# A nanobody on the helical face of an anti-sigma factor antagonist

The surface this nanobody covers is mostly helical, with short stretches of loop, and it mixes hydrophobic side chains with small polar and acidic ones. It belongs to an anti-sigma factor antagonist from Planctomycetales, of which the sequence below may be a single domain.

Target: MFQKTCQGTVHIISGSDAITSKSADELNAFLDECLSKGQPRIVLNLEQIPLLDSAGLTLLLDTSDRCAQRGGLLQLASPNSLCSDILRATGVGDSFEVFDNVTDAVRSFAR

Starting nanobody: QVQLVESGGGLVQPGRSLRLSCAASGYIDSDSLRAWYRQAPGKQRELVASILGGRFIRYADSVKGRFTISRDNGKNTVYLQMNSLKPEDTAVYYCNVFLLEYWGQGTQVTVSS

Here is the predicted structure of the unmutated complex.
Amino acid sequence: MFQKTCQGTVHIISGSDAITSKSADELNAFLDECLSKGQPRIVLNLEQIPLLDSAGLTLLLDTSDRCAQRGGLLQLASPNSLCSDILRATGVGDSFEVFDNVTDAVRSFAR
Amino acid sequence: QVQLVESGGGLVQPGRSLRLSCAASGYIDSDSLRAWYRQAPGKQRELVASILGGRFIRYADSVKGRFTISRDNGKNTVYLQMNSLKPEDTAVYYCNVFLLEYWGQGTQVTVSS
């Protein structure tokens, strides 16, 4: 289950489901909406996301590339210890600025 | 249960090349992350290269431009082409699939004059 809110021009997507092939369609629907509107500024709030698998990592990288093509950015916030370890050990985290909390991630767009 | 077997290591002089192979027994989802890691004596295991879904390729800064990861389409084999080898590349090299819990014995690469 995922949901989207906004702070100014920044879209914040949250959820409690693992990011896997099973949840990808729902998450992509929110991401596609953000990507259809100008220069996408997206924060994915990982606070309640229990797990990322290979399909989830692929989705993150695909979305990052799509944002960059439009001059925007996908940022990650508040990963739990498992997701943090996955991002580090796989190297995928190097493609993102990863924030401890959503507030800092949102503020990064004002700079 | 999937077993991974690394091969292709050896003793080489600086500037030479080696090609490592990682063969898997058992089923691996073709979209799973495949990666090479290395561990030198007294150091932590570090990511060398990864390929995710056949299209997202990543390298450690220390090997960019010298190493190339690839995999056999539809096969359970991943490769690491290692060019312009340096003494600091000396390590045991391991492959892994999406952070599987256990690791094989790896293949020793030694680069020395």

All structures and binding outcomes here are predictions, with no measured affinities behind them. Residues are numbered sequentially along each chain, not by an antibody scheme. Every edit is to the binder, and each design is compared with the baseline, the best design so far.

## The CDR loops and the target's helices

What happens when the starting nanobody takes F56I in CDR2 and F98R in CDR3?

Prediction: The pair is strongly deleterious. In the baseline, binder F56 lies against target T58, L61 and D62, and binder F98 against target D53, S54 and I86. The variant cannot be placed reliably. Losing both aromatic rings may strip away too much packing, though either edit could be responsible.

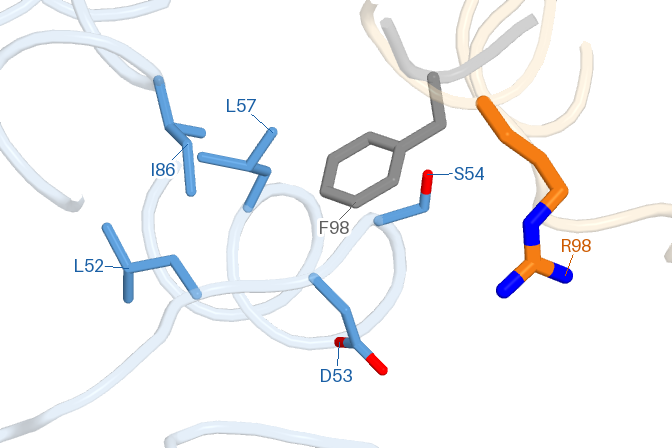
F98R laid onto the baseline pose near target D53, S54, L57 and I86, with the old side chain gray, the new one orange and target residues blue. The close-ups each come from a single predicted structure, whose polar contacts are dashed; some don't hold up in repeat predictions, and the text doesn't count them.

How does L33Q in CDR1 fare together with G54S in CDR2?

Prediction: Predicted affinity falls sharply, and no dependable pose emerges. Binder L33 packs against target T90 and hydrogen-bonds through its backbone to target S54. Glutamine may be too polar for that spot. Binder G54 has no steady contact, but glycine's flexibility could matter to the loop.

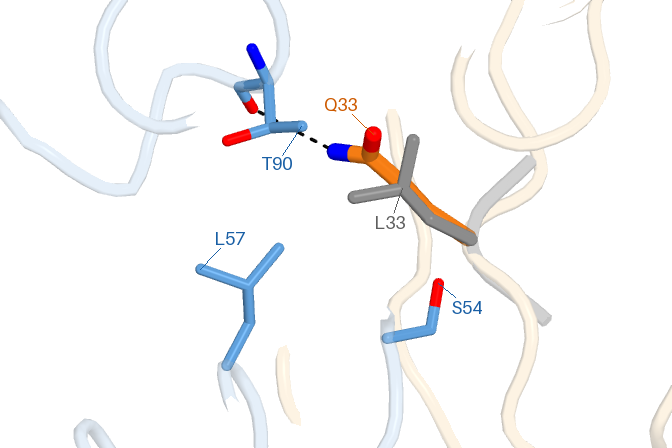
L33Q with target S54, L57 and T90.

What follows from the conservative pair L33I and F56Y?

Prediction: This design is predicted to be deleterious. Binder I33 keeps the leucine's contacts. Binder Y56 adds hydrogen bonds to target D62 and D65 but leaves T58, while binder S50 gains a bond to the backbone of target T90. The contacts do not explain the decline, and added hydrogen bonds evidently need not improve a design.

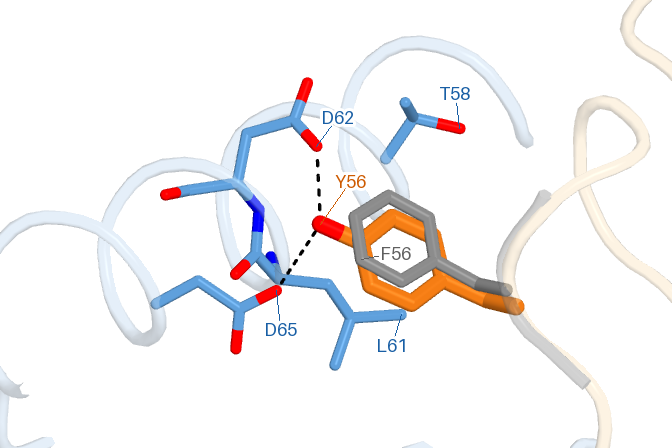
F56Y with target T58, L61, D62 and D65.

What is the effect of R58S in CDR2 with F98W?

Prediction: Predicted affinity falls, and the pose shifts. Binder R58 reaches target G91, V92 and S95, whereas the short serine meets A89 and T90. Binder W98 keeps target I86 but trades D53 and S54 for L51.

Binder L33 and Y37 lose their hydrogen bonds to target S54 and A89, and binder L52 leaves target L57. Binder D31 now bonds to target S54 but sits near the like-charged target D53. The new arrangement appears to be a poorer fit overall.

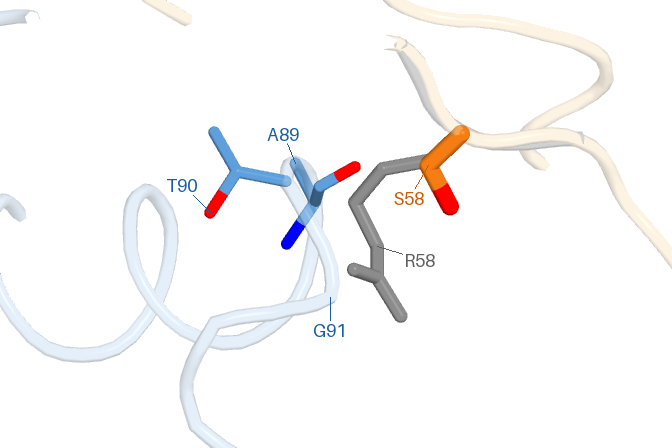
R58S with target A89, T90 and G91, the old binder laid onto the new pose.

What if CDR2 takes both L52Q and R58F?

Prediction: The modelled loss of affinity is large, and the binding mode becomes uncertain. Binder L52 nestles against target S54, L57 and T58, where a polar amide may pack poorly. Phenylalanine at binder position 58 also cannot make the arginine's hydrogen bonds to target G91 and S95.

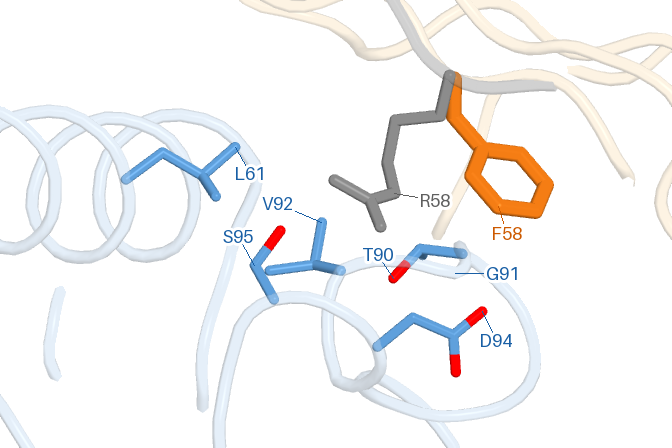
R58F laid onto the baseline pose near target G91, V92, D94 and S95.

How do L52I and the CDR3 edit L99R compare with the baseline?

Prediction: They are predicted to be strongly deleterious, leaving no trustworthy pose. Binder L99 covers target I86, A89 and T90, a largely nonpolar patch likely to disfavor a charge. Isoleucine keeps binder position 52 hydrophobic, but its earlier branching could alter the fit against target L57.

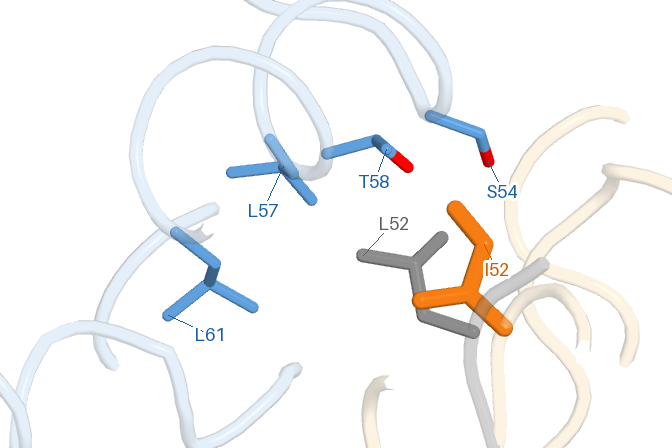
L52I laid onto the baseline pose near target S54, L57, T58 and L61.

What comes of D31E in CDR1 with F56H?

Prediction: Predicted affinity rises, and both edits enter the baseline. Binder residue 31 only grazes target S54, before and after. Binder H56 gives up the phenylalanine's packing on target T58 and D62, but stays against L61 and hydrogen-bonds to D62. A compact polar ring plausibly suits this border between hydrophobic and acidic surface, although its share of the gain is not isolated.

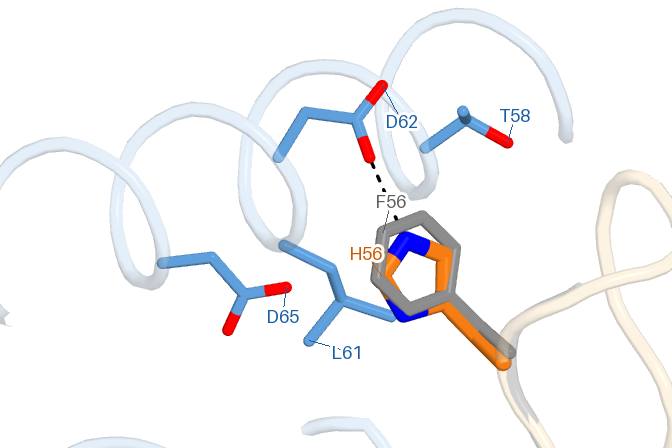
F56H with target T58, L61, D62 and D65.

## CDR2, CDR3 and the surface around target T58 and G91

On this baseline, what do G53Y and F98R do?

Prediction: Predicted affinity drops steeply, and the complex has no well-defined pose. Binder G53 just brushes target T58, so a tyrosine may not have room. Binder F98 rests on target D53 and S54. Arginine might seem a natural partner for that aspartate, yet neither design containing F98R benefits.

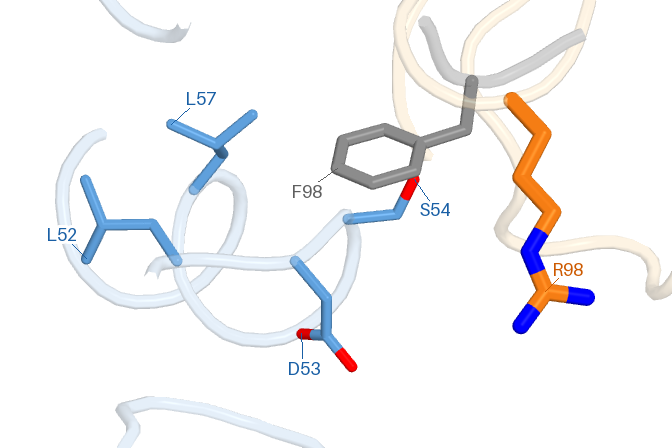
F98R with target L52, D53, S54 and L57.

How does the binder respond to E31A and R58D?

Prediction: The combination is strongly deleterious, with no reliable placement. Binder E31 has little contact to lose. Binder R58, however, packs on target L61, G91 and V92 and hydrogen-bonds to the G91 backbone and S95. Aspartate shortens that reach and may bring a negative charge too near target D94.

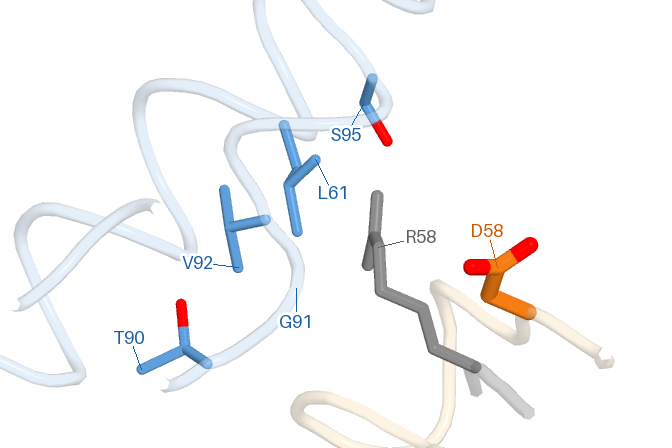
R58D with target L61, T90, G91, V92 and S95.

What about R58H with F98S?

Prediction: This design is predicted to be neutral, so the baseline stands. Of the arginine's contacts, binder H58 keeps only packing on target G91, and binder S98 has no lasting contact. Other residues may compensate: binder L47 packs on target T90, binder S50 bonds to its backbone, and binder L99 reaches target D53. A ring at binder position 98 is therefore dispensable, at least in this setting.

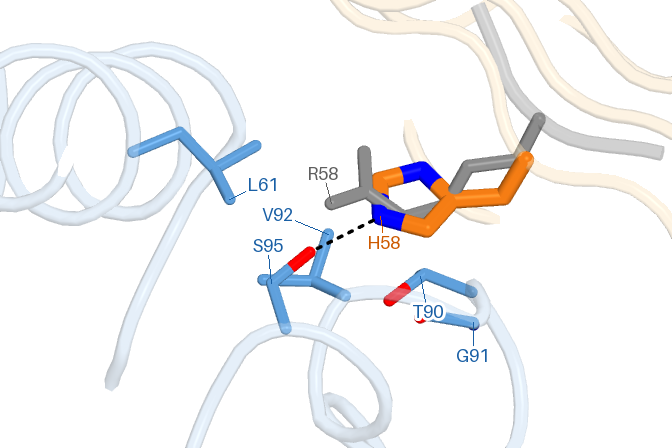
R58H with target L61, T90, G91, V92 and S95.

Where does L33I with G53D leave the design?

Prediction: Predicted affinity falls a long way. Binder I33 again keeps its contacts with target S54 and T90. Binder D53, replacing the glycine beside target T58, lies close to target D62, and binder L52 loses its packing on target S54. Repulsion between the aspartates is a likely cause, though a cost from L33I cannot be excluded.

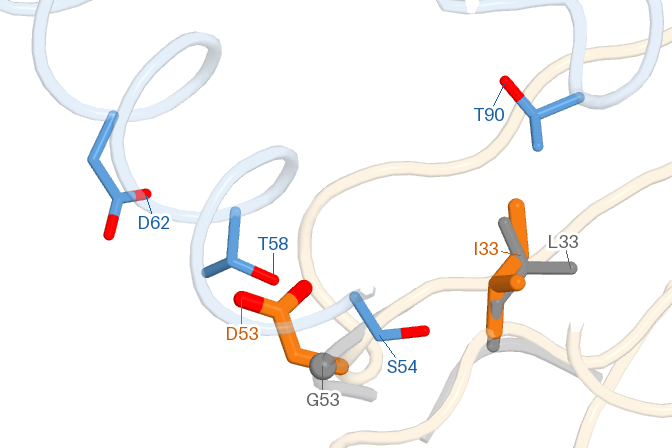
L33I and G53D with target S54, T58, D62 and T90.

What results from R55I in CDR2 and L99Y?

Prediction: Predicted affinity is about unchanged, and neither edit is kept. Binder R55 forms a salt bridge with target D62, which isoleucine only skims. Binder Y99 still covers target I86 and A89, exchanging T90 for D85. Binder L100 gains target I86, while binder F98 leaves target S54. Either the salt bridge is worth little or the new packing offsets its loss.

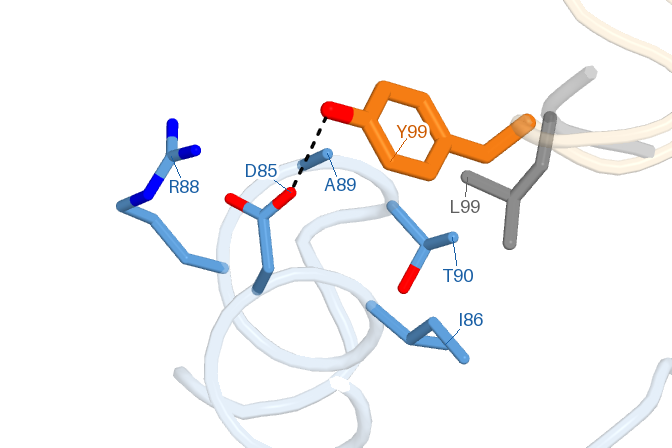
L99Y with target D85, I86, R88, A89 and T90.

How do the CDR2 edits G53N and R58K fare?

Prediction: They are predicted to be beneficial, and both are carried forward. Binder N53 packs against target T58, which glycine scarcely reached, without the charge of aspartate or the bulk of tyrosine. Binder K58 keeps packing on target G91 and the bond to S95 but gives up the arginine's other contacts. Binder S50 gains a bond to the target T90 backbone. Any of these changes may contribute.

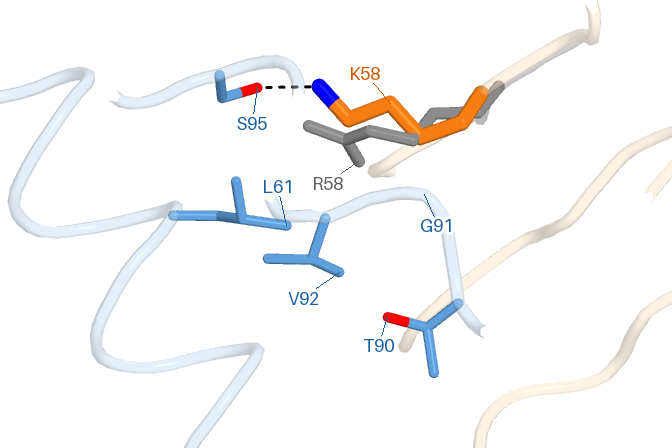
R58K with target L61, T90, G91, V92 and S95.

## CDR1, CDR2 and the surface around target S54 and T90

What do E31L and R55N do to this baseline?

Prediction: Predicted affinity falls sharply, and the pose is left unresolved. Binder E31 only grazes target S54, and asparagine cannot keep binder R55's salt bridge to target D62. Since the R55I design loses that bridge without a net cost, the contacts alone do not account for this result.

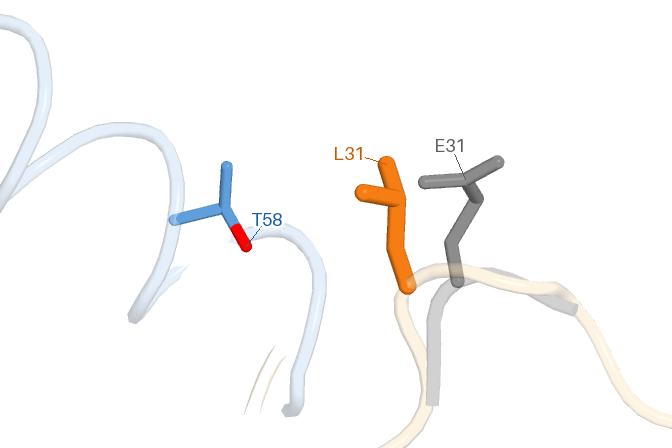
E31L with target T58.

What happens when N53G and H56F restore two starting residues?

Prediction: The reversal is strongly deleterious, and no convincing pose is found. It removes the side chain of binder N53 from target T58 and the hydrogen bond from binder H56 to target D62. This suggests that at least one of them matters here. The starting nanobody does have a defined pose with glycine and phenylalanine, so the effect probably depends on the other edits present.

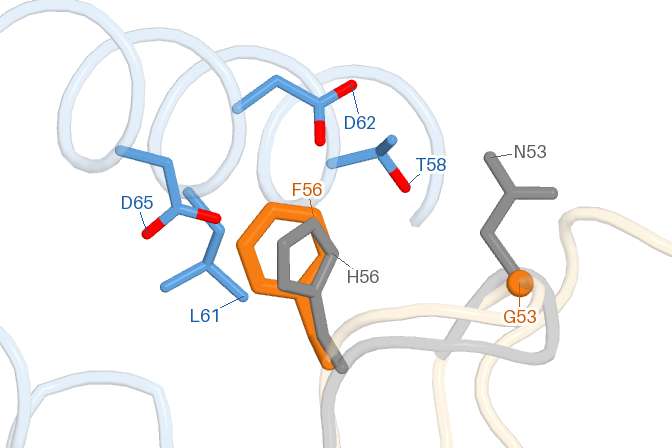
H56F and N53G laid onto the baseline pose near target T58, L61, D62 and D65.

What is the outcome of L33H with L52N?

Prediction: A large fall in affinity is predicted, with no settled binding mode. Binder L33 packs on target T90, and binder L52 on target S54, L57 and T58. Making both polar probably weakens the hydrophobic center of the interface.

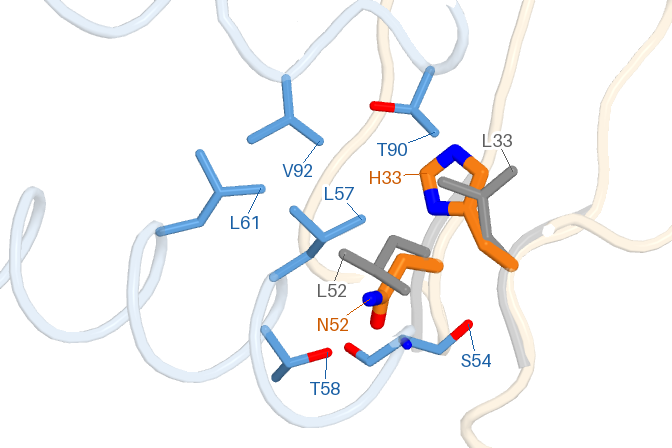
L52N and L33H laid onto the baseline pose near target S54, L57, T58 and T90.

How does CDR1 respond to S32D and L33V?

Prediction: The pair is predicted to be strongly deleterious, and the binder's placement is uncertain. Binder S32 lies at the edge of target S54, so an aspartate there could be repelled by the neighboring target D53. Valine at binder position 33 stays hydrophobic but may be too short to pack well on target T90.

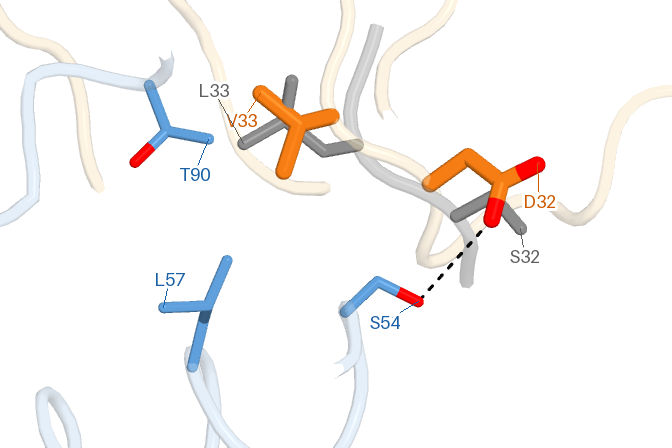
L33V and S32D with target S54, L57 and T90.

What follows from S50R and K58H in CDR2?

Prediction: Predicted affinity rises, and both edits are kept. Binder R50 hydrogen-bonds to the backbone of target T90, as serine did, and binder framework residue L47 now packs on T90. Binder H58 leaves the lysine's partners, target G91 and S95, to pack against and hydrogen-bond with target D94. Added positive charge may also suit this acidic face. Histidine meets only target G91 in the R58H design, so its new role may depend on its neighbors.

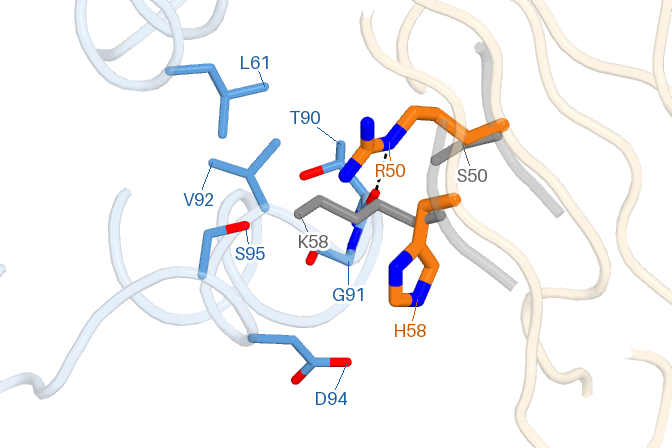
K58H and S50R with target T90, G91, V92, D94 and S95.

## The whole interface

This last baseline is the best design overall. It carries D31E, S50R, G53N, F56H and R58H, has a confidently modelled interface, and is predicted to bind far better than the starting nanobody.

Final nanobody: QVQLVESGGGLVQPGRSLRLSCAASGYIDSESLRAWYRQAPGKQRELVARILNGRHIHYADSVKGRFTISRDNGKNTVYLQMNSLKPEDTAVYYCNVFLLEYWGQGTQVTVSS

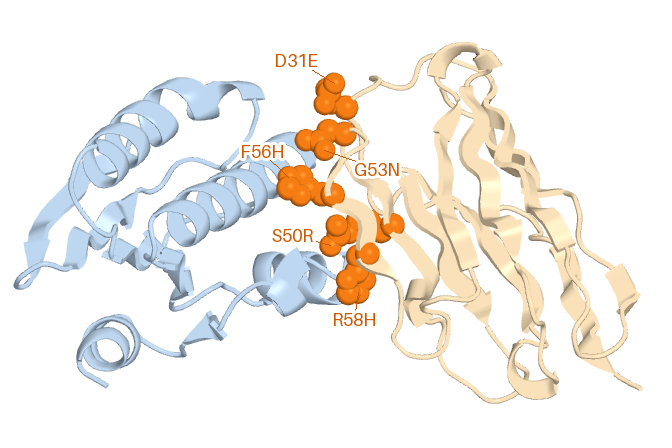
The final complex, with the target pale blue, the binder pale orange and the side chains that differ from the start as orange spheres.

The predictions favor a hydrophobic center, with binder L33 on target T90, binder L52 on target S54, L57 and T58, and binder L99 on target I86, A89 and T90. Every design that replaces binder L33 or L52 fares worse, although each also carries a second edit. Binder F98 adds packing, but positions 98 and 99 are more forgiving, with serine and tyrosine, respectively, appearing in neutral designs.

Around that center, the predictions favor polar or basic side chains. Binder Y37 and R50 bond to the target backbone at A89 and T90, a modest uncharged N53 fits against target T58, binder R55 and H56 meet target D62, and binder H58 meets target D94. They argue against polar replacements for binder L33 and L52, arginine at binder positions 98 and 99, tyrosine at 53, and aspartate at 32, 53 or 58, where the target's own acidic residues are likely to be close.